Reading a predicted interface: a minibinder on a NodB homology domain

The target is a NodB homology domain-containing protein from Mucorales, and the chain used here may be only one domain of it. Domains of this family are best known from enzymes that remove acetyl groups from sugar chains.

Target sequence: MQLVFKTLVSLAALASYVSAMPLAKRAPANVYSKCKESGTFALTFDDGPYKFTPQLLKLLDDNDVKATFFINGNNYANVETDEVNGQSYEDILKQASDAGHQIGSHTYQHKNIKGLGRSQIEEQMNKNSDVIYNAIGKRPAFMRPPEGAYDDNALEVLGDLGYRGVIMWDIDSQDWATHNLVEEKKEYNEVLKNGATGHISLQHEVYEQTVNELVPWVINELKGKVKFVTVAECLGMEPYL

The binder is a 79-residue minibinder, and the first working design is the starting sequence.

Starting binder: MKFPLSLFEEFAEKLREAKERLDADLAADPRPPLSNVQRAYILHHALKREAQADGMTPPEADEFLLEFRELGYFNISEV

The predicted pose of the binder on its target:
């Protein structure tokens, strides 16, 4: 009787500990604006996919350049419903992933997450993770915040969702503003004058000028000077959950 | 041309309001000063959100904001 009672109390106490124990809280997501690995350069693109994405992928692959795409499930295109030239955007994302490019998250609808509550952030991030998973069979471990905007609450929520990195940049091409190669070269060269390696650069494949003028120039300017890698590779980290 | 003059004038006011909000936020938060590029980026995206809230698609908002800048309502080098 007493031994059975002590055993039952011990089992009940163990069950209570398991039942009452909170799920382990993850650390806040870390913020990165530069590469860590020697000799690397991370060429990154936001807001896609869009109608110029297939052309961009051909350009990158022809030049053996690996890049990172921070995509929205529904921004310039809806990944789940839209096509370009008879190819679904889901298939375009799979093509990019199969070629060795990294797919990261840019929220579902390009939502500024600074000042949002946990459930609003979770909605944007989880829906976009599902879109990416359905396209490529993998869930992103990296995101770039729309508008570069985040706060401590957003970093906590992103960490709890399993994101390893919040990716900023140290080269802004300003393609979003100027759409002009002379001005874009100035922005790149202001940073590159201090060394070609270790950078994360920002441009947007949703602009035809970026794909046709800026990216070819970047590739030619940096060939032989850097290793073009994904963001995960330039940080020495795993790209997917 | 494609957009009425009254819409550009409306967005000139929205830009003025966004600049005031940004200046107030920066005054309340003693962070390092923002570069002109960083200020222009924030203001551009504030206007893009307004254009999309008015029902423009992302490429329509891009076209509108490019014309807005070309007409001289928004000088990204002098924000």
């Amino acid at each position: 009787m007493q031994l059975v009672f002590k055993t039952l109390v011990s089992l009940a106490a163990l069950a209570s500990y398991v039942s009452a124990m909170p799920l382990a809280k993850r650390a806040p997501a870390n913020v990165y604006s530069k590469c860590k690995e020697s000799g690397t350069f991370a060429l990154t693109f936001d807001d896609g996919p869009y109608k110029f994405t297939p052309q961009l992928l051909k350009l990158l692959d022809d030049n053996d350049v690996k890049a990172t795409f921070f995509i929205n499930g529904n921004n310039y295109a809806n990944v789940e419903t839209d096509e370009v030239n008879g190819q679904s955007y889901e298939d375009i994302l799979k093509q990019a992933s199969d070629a060795g490019h990294q797919i990261g998250s840019h929220t579902y609808q390009h939502k500024n997450i600074k000042g949002l509550g946990r459930s609003q952030i979770e909605e944007q991030m989880n829906k976009n993770s599902d879109v990416i998973y359905n396209a490529i069979g993998k869930r992103p471990a990296f995101m770039r915040p729309p508008e570069g905007a985040y706060d401590d609450n957003a970093l906590e929520v992103l960490g709890d969702l399993g994101y390893r990195g919040v990716i900023m940049w140290d080269i802004d091409s300003q393609d979003w503003a100027t759409h002009n190669l002379v001005e874009e070269k100035k922005e790149y060269n202001e940073v590159l004058k201090n060394g070609a390696t270790g950078h994360i650069s920002l441009q947007h494949e949703v602009y035809e000028q970026t794909v046709n003028e800026l990216v070819p120039w970047v590739i030619n300017e940096l060939k032989g000077k850097v290793k073009f890698v994904t963001v995960a590779e330039c940080l020495g980290m795993e790209p997917y959950l | 041309m494609k957009f009425p003059l009254s819409l550009f004038e409306e967005f000139a006011e929205k830009l003025r309001e966004a600049k005031e909000r940004l200046d107030a936020d920066l005054a309340a938060d003693p962070r390092p000063p923002l570069s002109n590029v960083q200020r222009a980026y924030i203001l551009h995206h504030a206007l893009k959100r307004e254009a999309q809230a008015d029902g423009m698609t992302p490429p329509e908002a891009d076209e509108f904001l490019l014309e807005f800048r070309e007409l001289g309502y928004f000088n990204i080098s002098e924000v």

The site on the target is mostly loops. These supply Y50, N75, Y76, H110, K111, N112, K114, P146, E147, Y150, D151, W169, D172, Q174, H179, H204 and Y207. Strands add D46 and L202, and a helix adds W176 and A177. It is a mixed surface, with aromatic rings, acids and a few basic residues close together. The starting binder meets it mainly with its helices 2 and 3.

Every structure and every verdict below is computed by prediction; nothing here has been measured in a laboratory. Each mutant is compared with the working design of that moment, and a replacement is kept only if the mutant takes over that role. Replaced residues always belong to the binder.

1. Q: V37 sits on helix 2. What does the replacement V37I do to the working design?
A: The modelled interface deteriorates, so V37 stays. In the working design V37 packs against the target's Q174. I37 keeps that contact and adds one with the target's W176, so the contacts do not explain the result. Extra touching is evidently no guarantee of a better prediction.

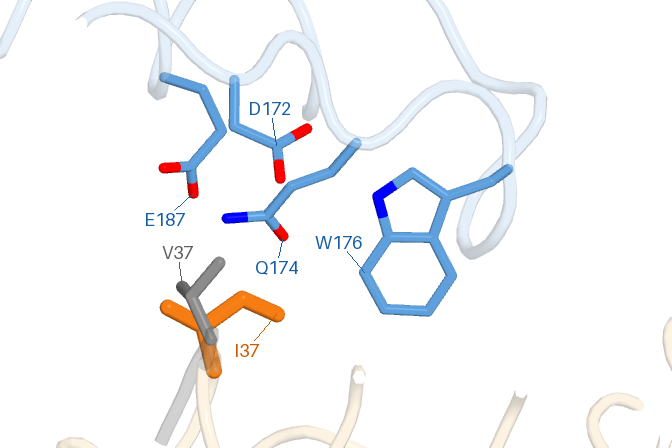
Close-up of V37I, with the old side chain in gray, the new one in orange and the target's D172, Q174, W176 and E187 in blue. The close-ups each come from a single predicted structure, whose polar contacts are dashed; the text counts only contacts that most of the models share.

2. Q: Further along helix 2 is H44. How does the mutant H44E compare?
A: It is expected to be a weaker binder, and the working design keeps H44. Both the old and the new side chain pack on the target's W176, so the contact survives in name. What changes is its chemistry: histidine offers an aromatic ring to the tryptophan, while glutamate offers a flexible, charged chain. That is a plausible reason for the loss, though only an inference.

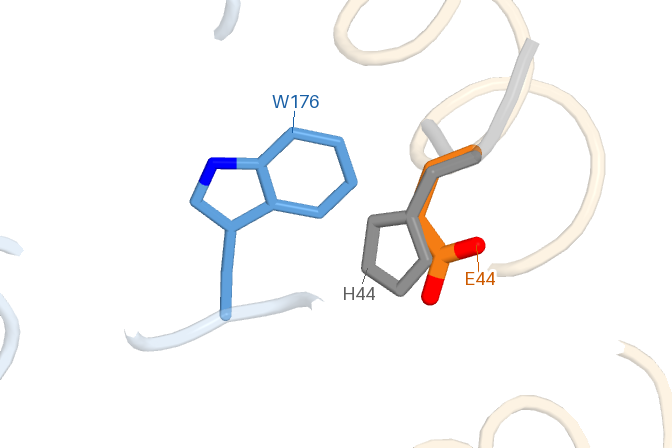
Close-up of H44E beside the target's W176.

3. Q: The next residue on helix 2 is H45. Is the binder better off with H45N?
A: Yes, by the model: predicted binding is stronger, and N45 joins the working design. Both H45 and N45 pack on the target's E147. The other gains lie elsewhere on the binder, where D29 now forms a salt bridge with the target's K114, R31 forms one with D152, and Y41 hydrogen-bonds to H204. Perhaps the smaller, uncharged asparagine lets the binder settle slightly differently, but the contacts cannot prove that.

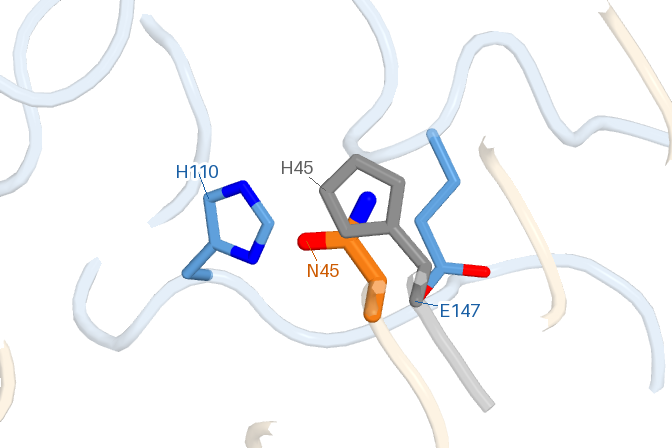
Close-up of H45N with the target's H110 and E147.

4. Q: One mutant joins two replacements, D29E in the loop before helix 2 and R49A on helix 2. Where does D29E+R49A land?
A: It is less likely to bind, by the model, and neither replacement is kept. E29 preserves the salt bridge to the target's K114, though D29's packing there is gone. R49 forms a salt bridge with the target's E147, and A49 has no steady contact at all. Losing that charge pairing is the likelier cause, but the two changes were not tested apart. R31 also loses its salt bridge with D152, while I76 gains packing on A177.

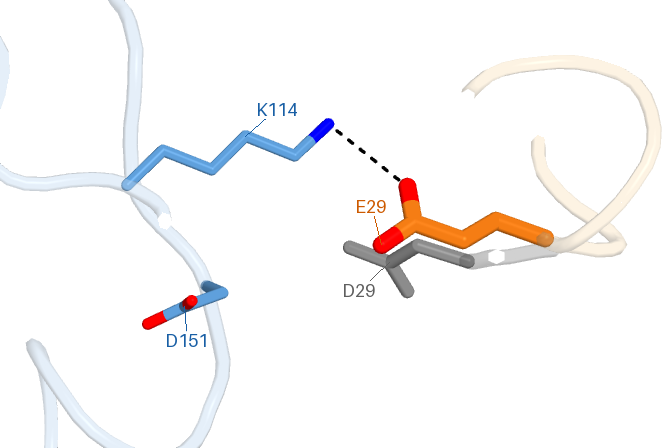
Close-up of D29E with the target's K114 and D151.

5. Q: L66 lies on helix 3. What follows from L66K, which trades a greasy side chain for a charged one?
A: Very little: the mutant is predicted to bind about as well as the working design, which therefore stands. L66 packs on the target's H179, and K66 does the same. The binder's I76 also picks up packing on A177, without visible benefit. A position this tolerant probably sits where neither grease nor charge matters much.

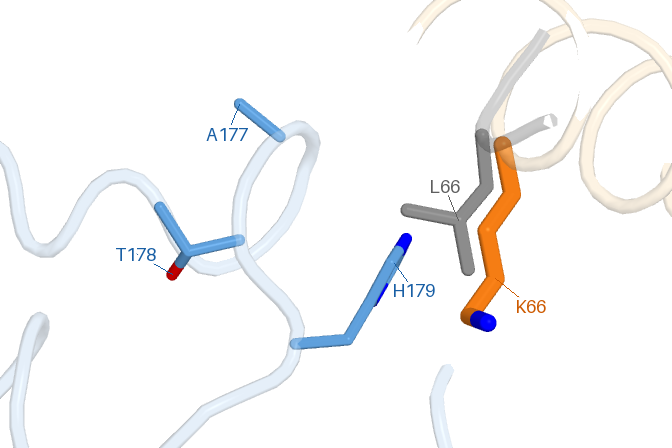
Close-up of L66K with the target's A177, T178 and H179.

6. Q: Y41 and K48 both sit on helix 2. How does the double mutant Y41R+K48A fare?
A: Predicted binding is weaker, and both original residues remain. Y41 packs on the target's E147, W169, W176, L202 and H204, and hydrogen-bonds to H204. R41 keeps that hydrogen bond and gains a salt bridge with D47, but no longer touches W169 or L202. A48 cannot replace K48's hydrogen bond to Y76, and R49 loses its salt bridge with E147. An aromatic ring probably suits this ring-rich pocket better than arginine, though K48A may share the blame.

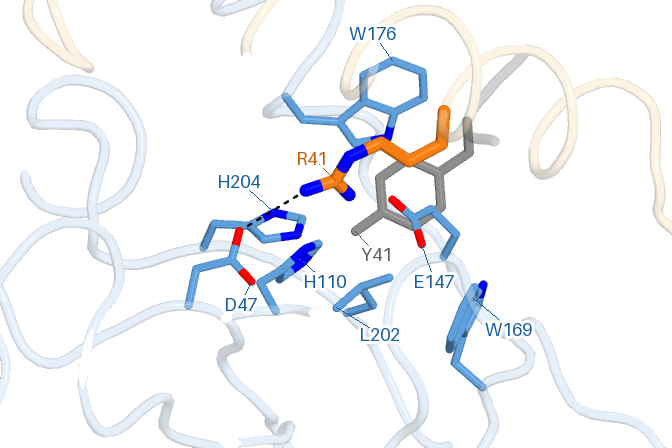
Close-up of Y41R with the target's D47, H110, E147, W169, W176, L202 and H204.

7. Q: S35 is in the loop leading into helix 2. Does S35T, which adds one methyl group, shift the prediction?
A: Not noticeably; the two designs come out level, and S35 is retained. Neither serine nor threonine has a steady contact with the target. R31's salt bridge with D152 disappears in this mutant, yet the verdict holds, which suggests that this one bridge is not essential.

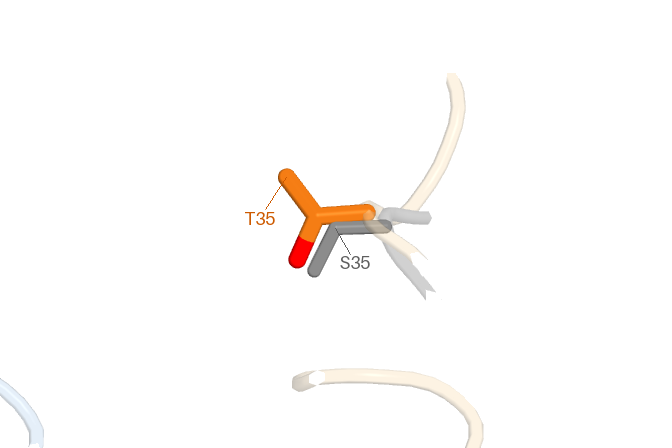
Close-up of S35T, where no target residue is close enough to be drawn.

8. Q: D62 is on helix 3. What happens in D62N, which keeps nearly the same shape but removes the charge?
A: The modelled interface deteriorates badly, and D62 stays. The listed contacts are identical before and after: a hydrogen bond to the target's Y76, and packing on Y76 and Y207. They therefore do not explain so large a drop. The clear chemical difference is the lost negative charge, so the charge itself may matter here.

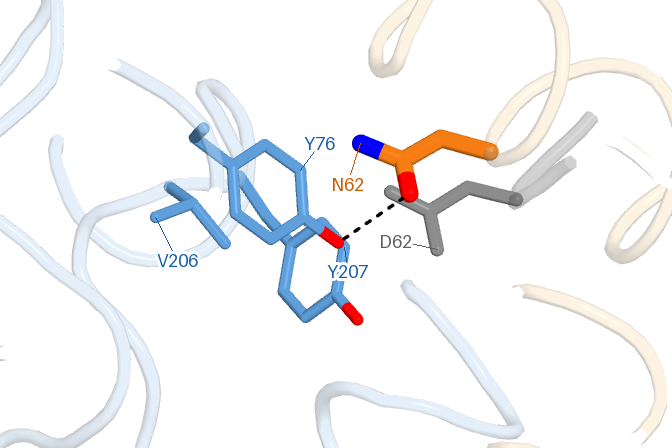
Close-up of D62N with the target's Y76, V206 and Y207.

9. Q: A28R, near the end of helix 1, is combined with L66A on helix 3. What becomes of A28R+L66A?
A: This mutant is more likely to bind, by the model, and both replacements enter the working design beside N45. Neither R28 nor A66 has a steady contact with the target, and L66's packing on H179 is given up. The gains are elsewhere: D25 packs on the target's K114, I42 packs on E147, and R49 hydrogen-bonds to the backbone of H110. The direct contacts do not say which replacement helps, and the pair was never separated.

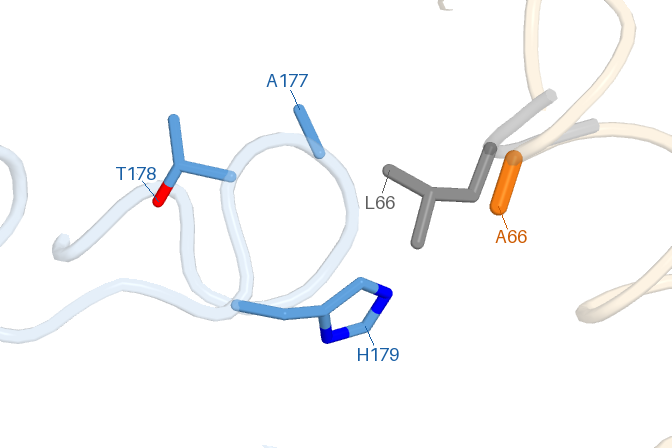
Close-up of L66A with the target's A177, T178 and H179.

10. Q: Back on helix 3, D62 is now replaced by a large aromatic residue. How does D62Y do?
A: It is expected to be a much weaker binder, so the aspartate remains. D62 hydrogen-bonds to the target's Y76 and packs on it; Y62 packs on Y207 instead. The binder also loses D29's salt bridge with K114, Y41's packing on L202 and R49's hydrogen bond to the backbone of H110. Like asparagine, tyrosine carries no negative charge, which again fits the idea that the acid matters.

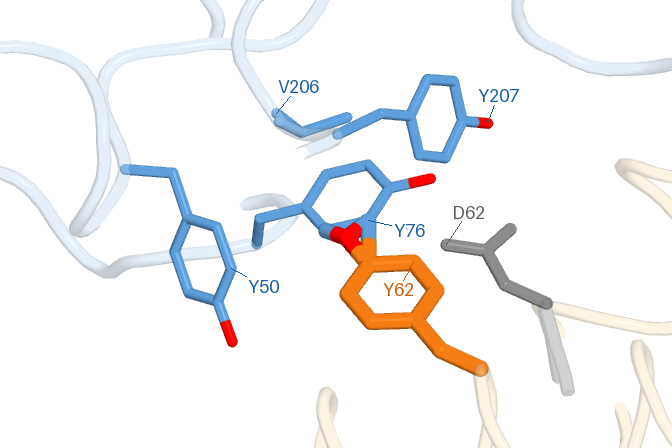
Close-up of D62Y with the target's Y50, Y76, V206 and Y207.

11. Q: D29H in the loop and P59K at the start of helix 3 are tried together. What does D29H+P59K give?
A: Predicted binding is far weaker, and neither replacement is carried forward. The model settles on no trustworthy placement for this mutant, so its new contacts cannot be read. In the working design D29 pairs with the target's K114, and P59 packs on Y76. Losing the acid opposite a lysine is a reasonable suspect, but the damage cannot be divided between the two changes.

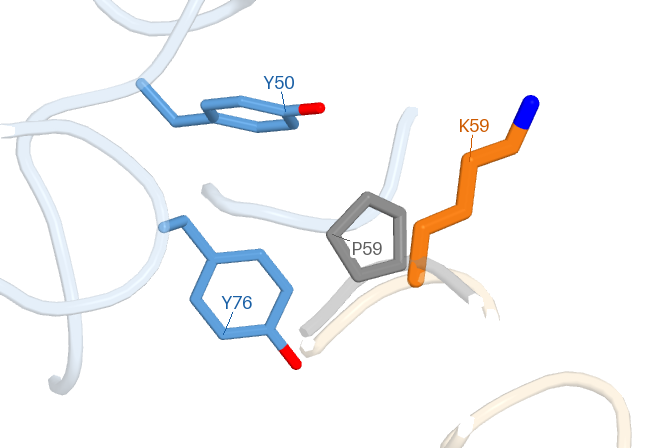
Close-up of P59K with the target's Y50 and Y76.

12. Q: R31L in the loop is paired with K48N on helix 2. Does R31L+K48N hold up?
A: No, the prediction falls a long way, and the working design is unchanged. R31 packs on the target's Y150 and D151, and K48 hydrogen-bonds to Y76; L31 and N48 make no steady contact. The packing of D25 and D29 on K114 goes too, along with D29's salt bridge. Leucine has no charge to offer near an acid such as D151, which may be part of the story, but K48N is tangled up in it.

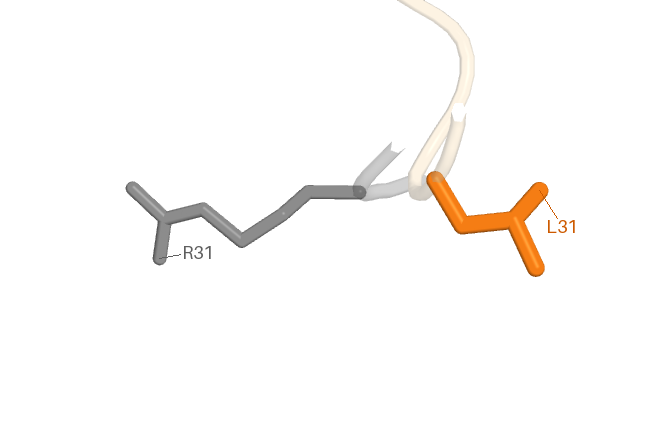
Close-up of R31L, with the old binder laid onto the new pose and no target residue close enough to be drawn.

13. Q: A40 is a small residue on helix 2. What does the bulky replacement A40F bring?
A: A much poorer modelled interface, so alanine is kept. A40 only grazes the target's W176, whereas F40 packs on it firmly. Yet D25 and D29 both lose their salt bridges with K114, and D29 its packing there. The likely reading is that a large ring takes more room than this spot allows, disturbing contacts elsewhere.

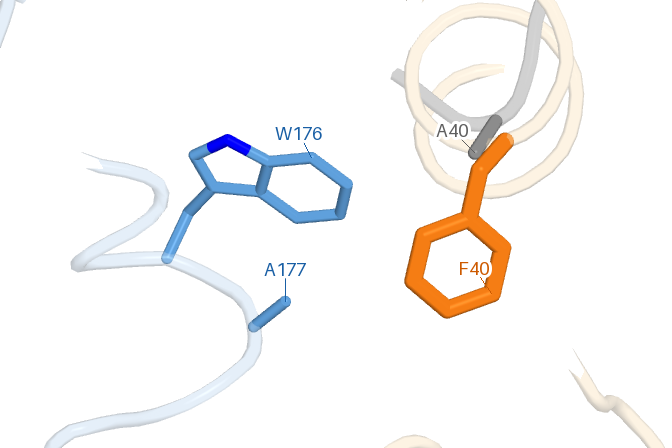
Close-up of A40F with the target's W176 and A177.

14. Q: Helix 3 takes two replacements at once, P58K and R69E. How is P58K+R69E judged?
A: It is much less likely to bind, by the model, and P58 and R69 both stay. K58 keeps P58's packing on the target's Y76 and adds packing and a hydrogen bond to N75. R69, by contrast, hydrogen-bonds to the backbone of W176 and A177, and E69 has only a faint brush with A177. Salt bridges from D25 and D29 to K114 vanish as well, despite new hydrogen bonds to K114 from the backbones of D29 and R31. The shorter, oppositely charged glutamate looks the likelier culprit, though the pair is not separated.

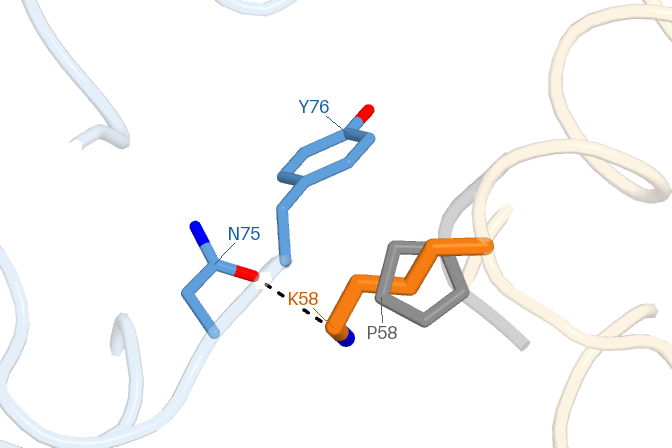
Close-up of P58K with the target's N75 and Y76.

15. Q: Y41R now appears as a single replacement. What does it do alone?
A: Predicted binding is weaker, so Y41 holds its place. R41 gains a salt bridge with the target's D172 and still packs on E147 and W176, but contacts with W169, L202 and H204 are gone. D29 also loses its salt bridge with K114. As before, one new charge pair does not seem to repay the loss of a broad aromatic contact.

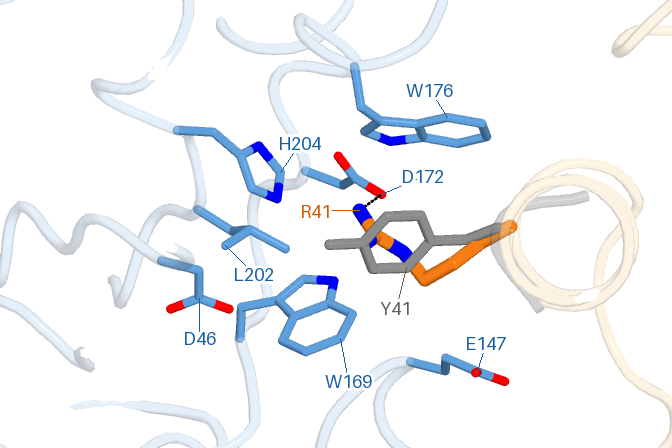
Close-up of Y41R as a single replacement, with the target's D46, E147, W169, D172, W176, L202 and H204.

16. Q: The same Y41R is joined by R31L in the loop. Where does R31L+Y41R end up?
A: Far below the working design, which is expected to be much the stronger binder and keeps both residues. R41 again bridges to the target's D172 but packs only on W176, and L31 loses R31's packing on Y150 and D151. D25's salt bridge with K114 goes too. Since Y41R alone costs less, R31L probably adds harm of its own.

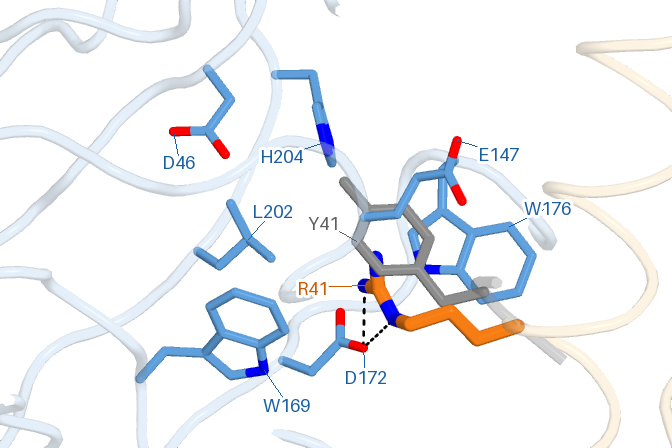
Close-up of Y41R in the double mutant R31L+Y41R, with the target's D46, E147, W169, D172, W176, L202 and H204.

The best design overall is the mutant from trial 9, which carries A28R, H45N and L66A relative to the start. It is predicted to be a far stronger binder than the starting design.

Best binder: MKFPLSLFEEFAEKLREAKERLDADLARDPRPPLSNVQRAYILHNALKREAQADGMTPPEADEFLAEFRELGYFNISEV

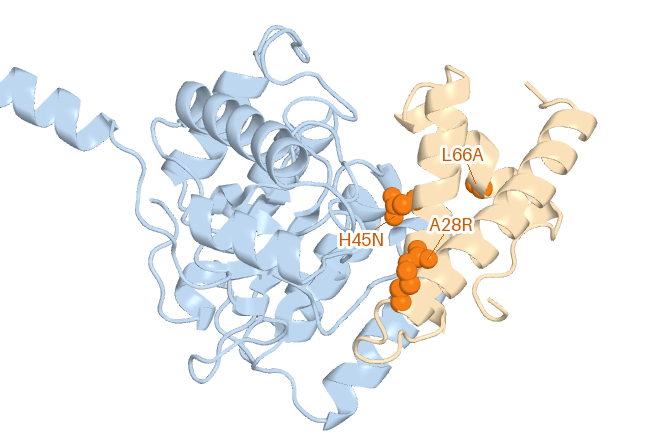
The whole final complex, with the target in pale blue, the binder in pale orange and the side chains that differ from the start as orange spheres.

What does this target want from a binder? The predictions favor an aromatic residue at 41, where tyrosine meets W169, W176, L202 and H204; arginine does worse there each time, including alone. At 44, histidine against W176 is preferred to glutamate. At 62 they favor an acid beside Y76, since both asparagine and tyrosine cost a great deal. At 45, asparagine is preferred to histidine.

Other lessons carry more doubt, because the edits came in pairs. Basic residues look useful at 31, 48, 49 and 69, near Y150 and D151, Y76, E147, and the backbone of W176 and A177 respectively. Acids at 25 and 29 suit K114, and their contacts there are often disrupted in the weaker mutants, though that is an association rather than a proven cause. Prolines at 58 and 59 pack on Y76, but no trial tests either alone.

Things to avoid are bulk at 40, and the assumption that one more contact means a better binder: V37I and A40F both gain packing and both lose ground. Positions 35 and 66 look forgiving, so they are reasonable places to vary for other reasons.